A tyrosine in a loop of the target, a DUF1801 domain-containing protein from Lacisediminihabitans, lay among several heavy-chain side chains of the starting antibody Fv. Elsewhere, the site offered a mix of hydrophobic and positively charged residues.

Target sequence: MGEQFATVDEYIASFPTEVRPVLERVRGELRGAAPDSIETISYGMPTIVLDGRRLAYFAGWKRHVALYAVPTMRVELERQLAPYRGDKGTLSFPYSEPVPYGLIRRVADDLVRLRQRISG

Starting design: VH: QVQLQESGPGLVKPSETLSLTCTVSGGSSSSSLIIYGWIRQPPGKGLEWIGSILGTVFREYNPSLKSRVTISVDTSKNQFSLKMNSMTAADTAVYYCARYPLLLDLVLNSDDEDYKEYWGQGTLVTVSS VL: QSALTQPPSVSGAPGQRVAISCTGSSASTGRRFEVHWYQQLPRTAPKLLIYGNDQRPSGVPDRFSGSQSGTSASLVITGLQPEDEADYFCQSEDLKLNAEVFGTGTKVTVL

Modelled complex:
Amino acid sequence: MGEQFATVDEYIASFPTEVRPVLERVRGELRGAAPDSIETISYGMPTIVLDGRRLAYFAGWKRHVALYAVPTMRVELERQLAPYRGDKGTLSFPYSEPVPYGLIRRVADDLVRLRQRISG
Amino acid sequence: QVQLQESGPGLVKPSETLSLTCTVSGGSSSSSLIIYGWIRQPPGKGLEWIGSILGTVFREYNPSLKSRVTISVDTSKNQFSLKMNSMTAADTAVYYCARYPLLLDLVLNSDDEDYKEYWGQGTLVTVSS
Amino acid sequence: QSALTQPPSVSGAPGQRVAISCTGSSASTGRRFEVHWYQQLPRTAPKLLIYGNDQRPSGVPDRFSGSQSGTSASLVITGLQPEDEADYFCQSEDLKLNAEVFGTGTKVTVL
């Protein structure tokens, strides 16, 4: 709310140099799962939009990167996500530990599939 | 089941500040994914979004109202609030609060209360001297 | 402050089909947009009827359907019932302004 960013590039550039690669990689995994997507800033956060619908949000925090708008996933995937679940729909990945980019990509892939089927 | 109830004055004098509170009851958890919004409807007219807050800190406001609107959350009371400064007769309306998930287009129609949309019954605010 | 334009009213006899258009300006909708539909019965709060262009929440009859193409969206009511007499609003988001925008509203009258 204090800072307003017009682009995801500007948003990421506002973070410390050591955090930017993490945010860029999260961005890359989300965009890679949805190559026809576009990006915007919504609620002050990077937002991935596929076919005019918001797919996911991510944000950098002081000590972690978070994904938002991630519903309960299928059982096997959700089990792997359990260490990173915070509030409902939120995944948090501390910078102090290796960020599981492959797992993030699997989440993104499944979000795309859910959207394509239209039924949740 | 989640229920929302608006409360506040039904009458406000011109130039004064409107303060409304929405009390949320029910629901099993707070979530940073939940949007809390204020929407108004002048009598006999359409709906106008005033603003929304995601969780407790991420706010978006209608650009035409932004200079005089503040939305806040008090998680200890399960309440969120609207302040609107410099009220005029044009601000006379029914004011609704609403609670809904970010994932509206990805939400499964499930029994999970956090993935449903709820509105208060609305409260009429009249701006008159 | 973008506008979504709807016809002021539509009418039909019981059992008939009515359609309500929702048309965005180029500035508010871009190339594609996500549209939601609300039903408002007299003196009640709006109720979500269709989300994500064409999805029905649980409890909404399948005679309500939505679609979207280009800068326009449509709500269709088939098998019109007397209880469908209400005001209907489309709603979308202006992604440039990060603002929620409601349509002008359509009164459906059942003859």

Residues are numbered sequentially along each chain, not by an antibody scheme. All structures were computed, and the effect of each mutation was inferred from the modelled interface, not measured.

That tyrosine, Tyr43, met heavy-chain Ile35, Ser52, Leu54, Phe58 and Glu60. Heavy-chain CDR1 lay along the target's Tyr68, Ala69 and Lys88 to Thr90, while aspartates in heavy-chain CDR3 paired with its Lys88 and Arg115. The light chain reached the target's Ile41, Val49, Arg53 and Arg54. Each step was compared with the working design, meaning the best one so far.

The first step, heavy-chain Leu33Trp + Asp112His, greatly reduced predicted binding. Leu33, in CDR1, had rested against the target's Ala69, Lys88 and Gly89, and Asp112, in CDR3, had formed a salt bridge with Lys88. The variant could not be placed reliably on the target. Tryptophan may have been too bulky, and histidine gave up the negative charge, but this step could not separate those effects.

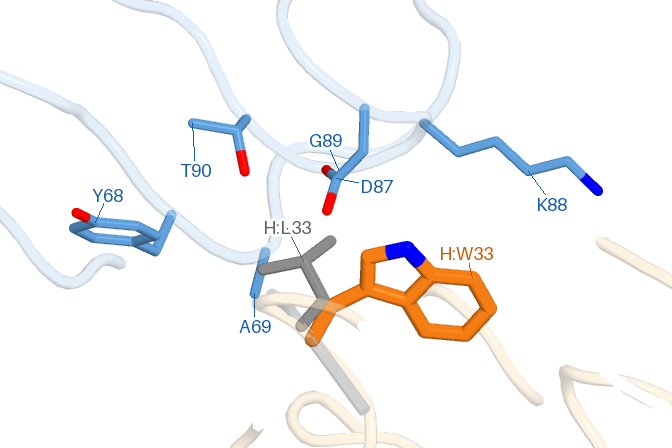
Heavy-chain Leu33Trp near target Ala69, Lys88 and Gly89, with the old side chain gray, the new one orange and target residues blue. Here and below, any dashes link polar atoms that lie close in one sampled model; only those that persist from model to model count as bonds in the text.

Heavy-chain Leu108Gly + light-chain Asn98Arg left predicted binding essentially unchanged. Position 108, in heavy-chain CDR3, had no lasting contact with the target either way. In light-chain CDR3, Asn98 had hydrogen-bonded to the backbone of target Ile41, and the longer arginine also reached the backbone of Phe5 and Ala6. A richer set of hydrogen bonds did not make a better design, and neither mutation was kept.

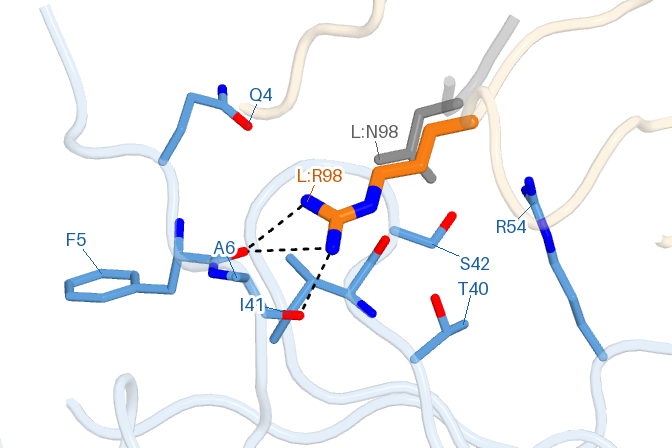
Light-chain Asn98Arg with target Phe5, Ala6 and Ile41.

With heavy-chain Ser52Met, predicted binding fell sharply. This small CDR2 serine had sat directly against target Tyr43, and with methionine there was no convincing model of the complex. The likely reading was that the space beside the ring could not take a long side chain.

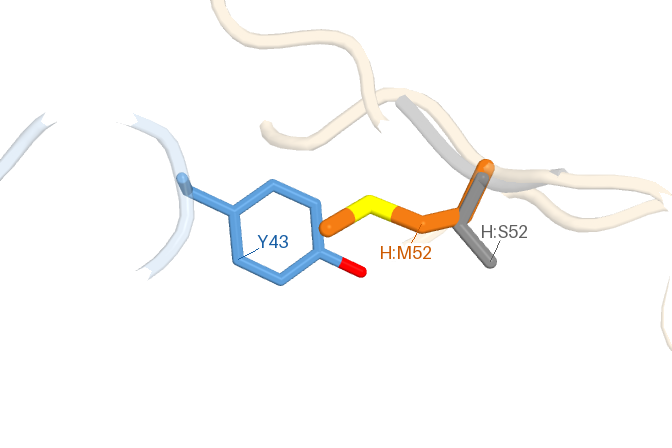
Heavy-chain Ser52Met, laid onto the earlier pose, beside target Tyr43.

Heavy-chain Leu108Val made no appreciable difference to predicted binding. Like leucine, valine stayed clear of the target. Elsewhere, light-chain Asn98 gained a hydrogen bond to target Arg54, and light-chain Gly52 lost one to Arg53. Position 108 appeared to matter little to the interface, and leucine stayed.

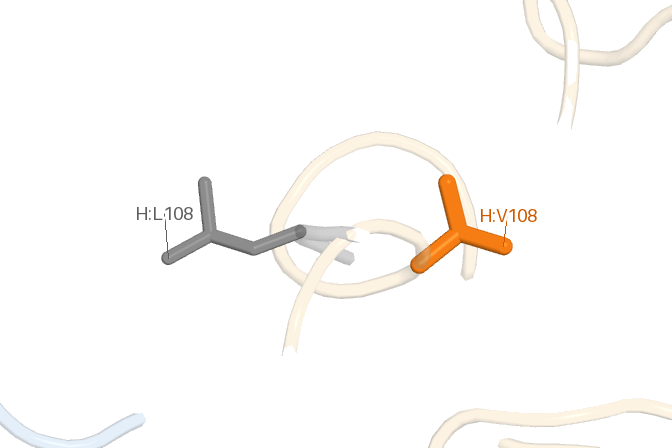
Heavy-chain Leu108Val, with the old binder laid onto the new pose and no target residue close enough to draw.

After light-chain Arg32His, predicted binding was about the same. The CDR1 arginine had only grazed the target's Asp51 and Gly52, whereas the histidine ring settled against both. Closer contact with this loop brought no evident benefit, so the mutation was set aside.

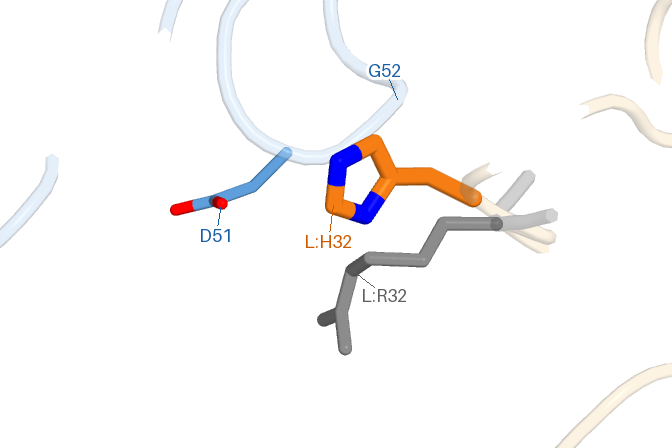
Light-chain Arg32His beside target Asp51 and Gly52.

Heavy-chain Asp112Ser also left predicted binding unchanged and was not adopted. Serine gave up the salt bridge to target Lys88, amid small contact gains and losses elsewhere. The bridge seemed dispensable, perhaps because heavy-chain Asp114 also paired with that lysine. This cast suspicion on Leu33Trp in the first step, although histidine at 112 was never tested alone.

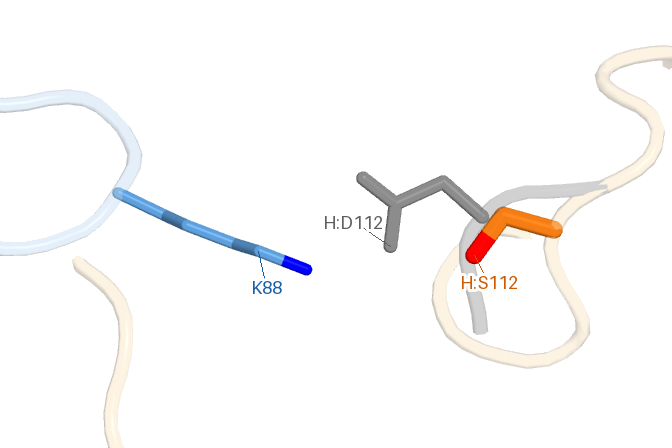
Heavy-chain Asp112Ser near target Lys88.

Heavy-chain Ile35Tyr reduced predicted binding. The tyrosine preserved this CDR1 position's contact with target Tyr43 and added a hydrogen bond to Tyr57. Nearby contacts shifted, with heavy-chain Leu33 reaching target Pro71 and heavy-chain Leu103 leaving Ala69. The larger ring may have disturbed the fit of the surrounding loops, but the contacts gave no clear cause.

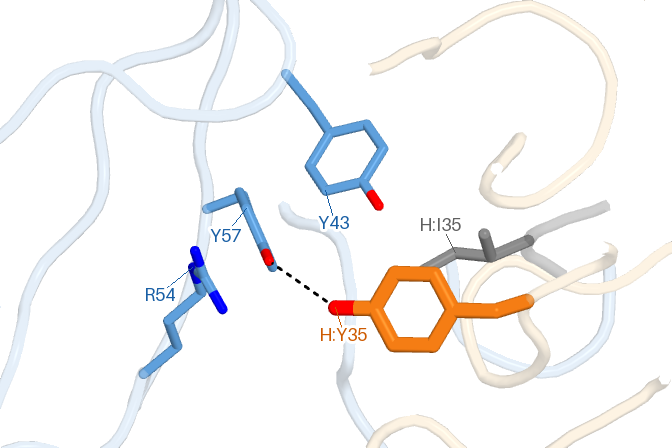
Heavy-chain Ile35Tyr with target Tyr43, Arg54 and Tyr57.

Heavy-chain Ser32Thr + light-chain Glu93Phe improved predicted binding, and the pair entered the working design. Threonine kept the serine's contact with target Tyr68 and its hydrogen bond to Thr90, while adding hydrogen bonds to the backbone of Lys88 and Gly89. Its branched side chain may have steadied CDR1. In light-chain CDR3, a salt bridge to target Arg54 gave way to phenylalanine lying against that arginine, a common pairing of an aromatic ring with a cation. Either mutation, or both, could have been responsible.

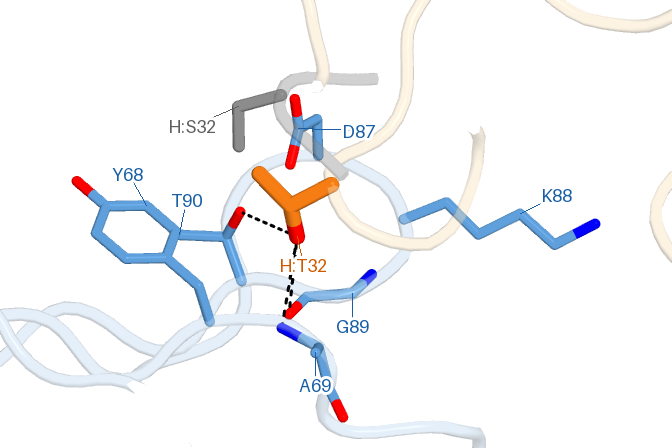
Heavy-chain Ser32Thr with target Tyr68, Lys88, Gly89 and Thr90.

Predicted binding declined with heavy-chain Phe58Leu. In the working design, this CDR2 phenylalanine touched the target's Tyr43, Met45, Trp61 and Tyr68. Leucine held on to Tyr43 and Met45 but no longer reached Trp61 or Tyr68. Hydrophobicity alone seemed insufficient for a patch so rich in aromatic residues, which probably suited a broad, flat ring.

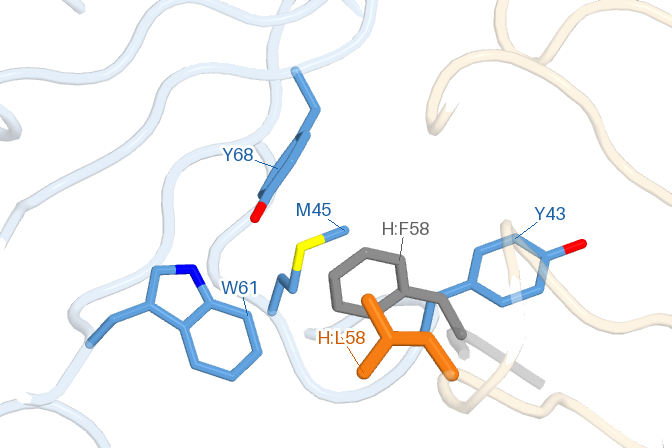
Heavy-chain Phe58Leu among target Tyr43, Met45, Trp61 and Tyr68.

Heavy-chain Tyr115Ser improved predicted binding and was carried forward. The CDR3 tyrosine had merely brushed the target's Pro71 and Lys88, and serine made no persistent contact. Meanwhile, heavy-chain Leu33 gained contact with Lys88, and light-chain Asn98 with target Ser42. The benefit was presumably indirect, with removal of a bulky, poorly engaged ring letting its neighbours settle.

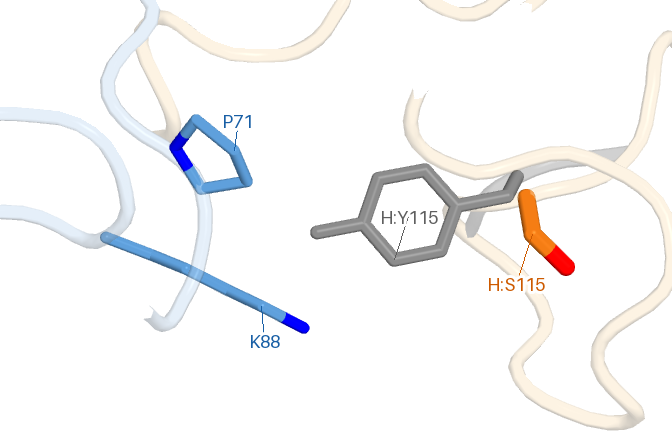
Heavy-chain Tyr115Ser near target Pro71 and Lys88.

Heavy-chain Ile35Asp caused a large drop in predicted binding. Isoleucine by then touched target Tyr43 only lightly, yet the aspartate variant yielded no dependable binding arrangement. A charge may have been costly in this sheltered position, or may have unsettled the antibody's own loops. Together with the tyrosine result, this suggested a preference for a medium-sized nonpolar residue.

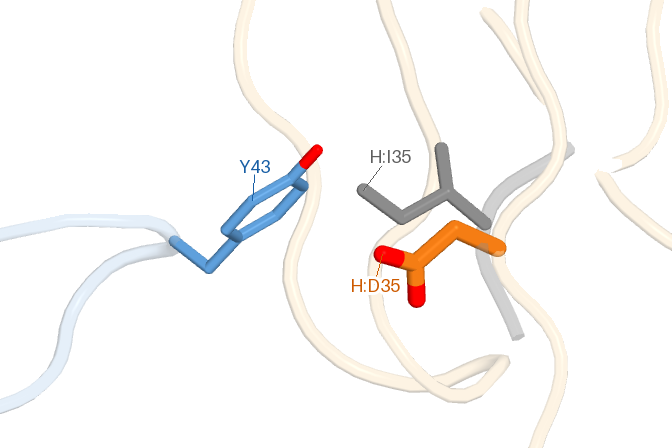
Heavy-chain Ile35Asp, laid onto the earlier pose, near target Tyr43.

Heavy-chain Glu60Gln lowered predicted binding. Like the CDR2 glutamate, glutamine lay against target Tyr43 and hydrogen-bonded to its backbone, and it added a hydrogen bond to Ser42. Across the interface, however, heavy-chain Ser31 and Thr32 lost hydrogen bonds to the backbone of the target's Lys88 and Gly89 loop. Swapping acid for amide may have shifted the antibody enough to loosen CDR1.

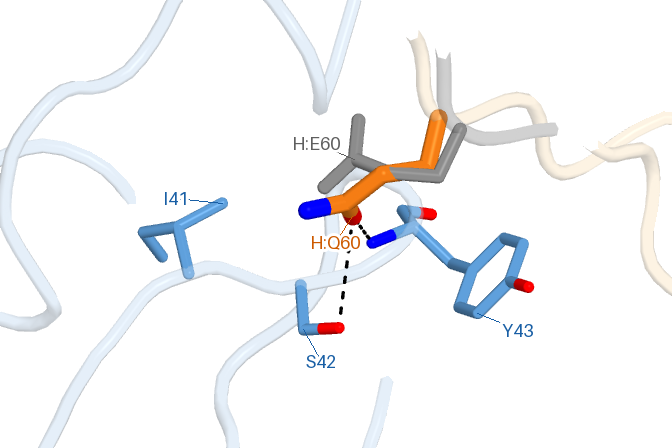
Heavy-chain Glu60Gln with target Ile41, Ser42 and Tyr43.

With heavy-chain Leu103Asn, predicted binding improved, and the mutation joined the working design. This CDR3 leucine had been in only glancing contact with the target's Arg54, Leu55, Ala69 and Arg115. Asparagine was similarly loose, also brushing Tyr57, and light-chain Asn98 slipped away from target Ser42. A polar residue might have suited the nearby arginines better, but the contacts did not explain the gain.

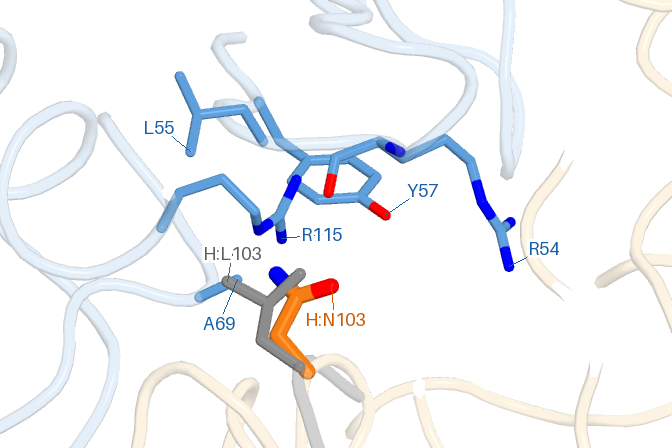
Heavy-chain Leu103Asn among target Arg54, Leu55, Tyr57, Ala69 and Arg115.

Heavy-chain Leu106Tyr + light-chain Asn98Arg strongly reduced predicted binding. Leu106, in CDR3, had leaned on Leu114 and Arg115 in a target helix. Tyrosine left Arg115, touched Pro71, Leu111 and Leu114, and hydrogen-bonded to the backbone of Leu55, while Arg98 again reached the backbone of Phe5 and Ala6. Heavy-chain Thr32 lost a hydrogen bond to target Ala69, Ser52 lost one to Tyr43, and Asp112 lost its salt bridge. The new contacts may have displaced better ones, though neither mutation could be singled out.

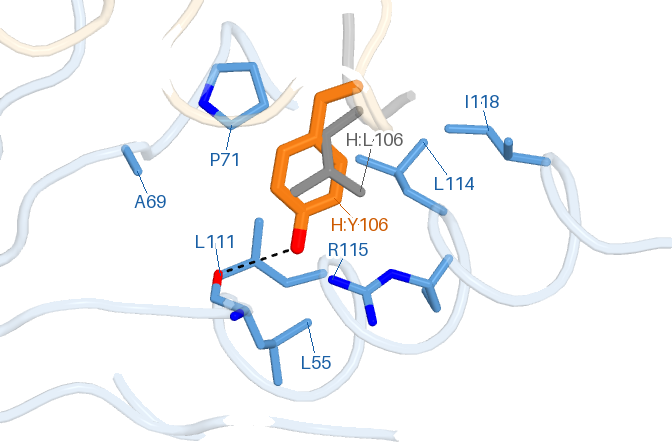
Heavy-chain Leu106Tyr with target Leu55, Pro71, Leu111, Leu114 and Arg115.

Heavy-chain Glu60Gln + light-chain Asn98Arg reduced predicted binding severely. Glu60 had held the backbone of target Tyr43, and Asn98 had skimmed the adjacent Ile41 and Ser42. With both replaced, the complex could not be modelled with confidence. Glu60Gln alone had cost less in an earlier working design, so altering both residues along this stretch may have compounded the harm.

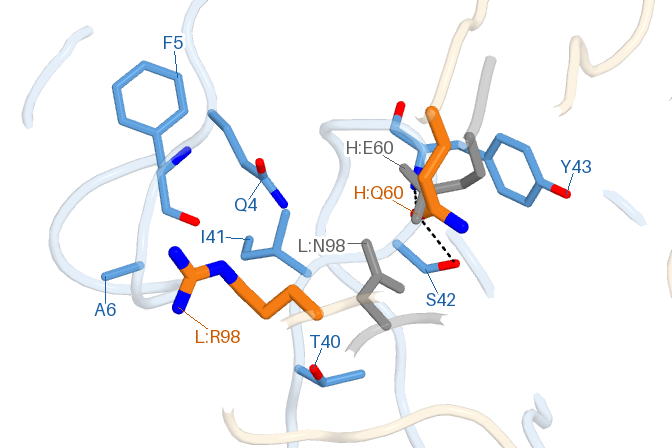
Heavy-chain Glu60Gln + light-chain Asn98Arg near target Ile41, Ser42 and Tyr43.

The best design overall carried heavy-chain Ser32Thr + Leu103Asn + Tyr115Ser and light-chain Glu93Phe. Its predicted binding was far better than that of the starting design, and its interface was modelled with confidence.

Final design: VH: QVQLQESGPGLVKPSETLSLTCTVSGGSSSSTLIIYGWIRQPPGKGLEWIGSILGTVFREYNPSLKSRVTISVDTSKNQFSLKMNSMTAADTAVYYCARYPLNLDLVLNSDDEDSKEYWGQGTLVTVSS VL: QSALTQPPSVSGAPGQRVAISCTGSSASTGRRFEVHWYQQLPRTAPKLLIYGNDQRPSGVPDRFSGSQSGTSASLVITGLQPEDEADYFCQSFDLKLNAEVFGTGTKVTVL

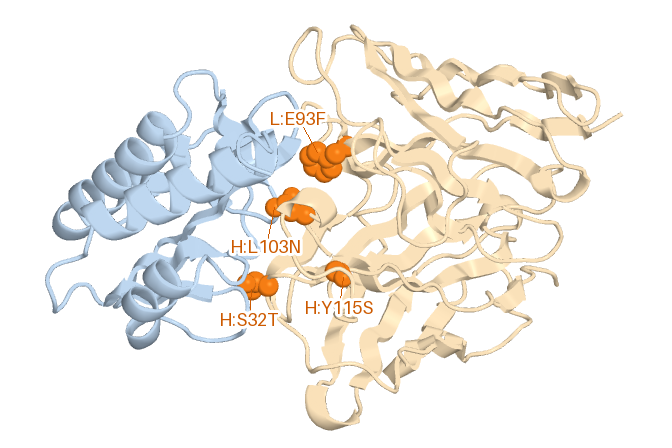
The final complex, with the target pale blue, the binder pale orange and side chains that differ from the start as orange spheres.

The predictions favored a close fit around the target's Tyr43: on the heavy chain, a medium-sized nonpolar residue at 35, a small serine at 52, glutamate at 60, and an aromatic ring at 58 that also reached Met45, Trp61 and Tyr68. Along the target's Ala69 and Lys88 to Thr90, they favored hydrogen-bonding threonine at heavy-chain 32 beside leucine at 33, with the threonine's benefit seen only alongside light-chain Phe93 against target Arg54. In heavy-chain CDR3, Leu106 covered the target helix and aspartates met Arg53, Lys88 and Arg115, although Asp112 appeared replaceable by serine. Smaller polar residues were preferred at the loosely engaged heavy-chain positions 103 and 115.

The predictions argued against extra bulk at heavy-chain 35 or 52, a charge at 35, and loss of the ring at 58 or the acid at 60. Large aromatics at heavy-chain 33 and 106 and arginine at light-chain 98 remained suspect, though each was tried only in combination. New hydrogen bonds alone were a poor guide to predicted binding, which seemed to depend more on preserving the fit across the whole site.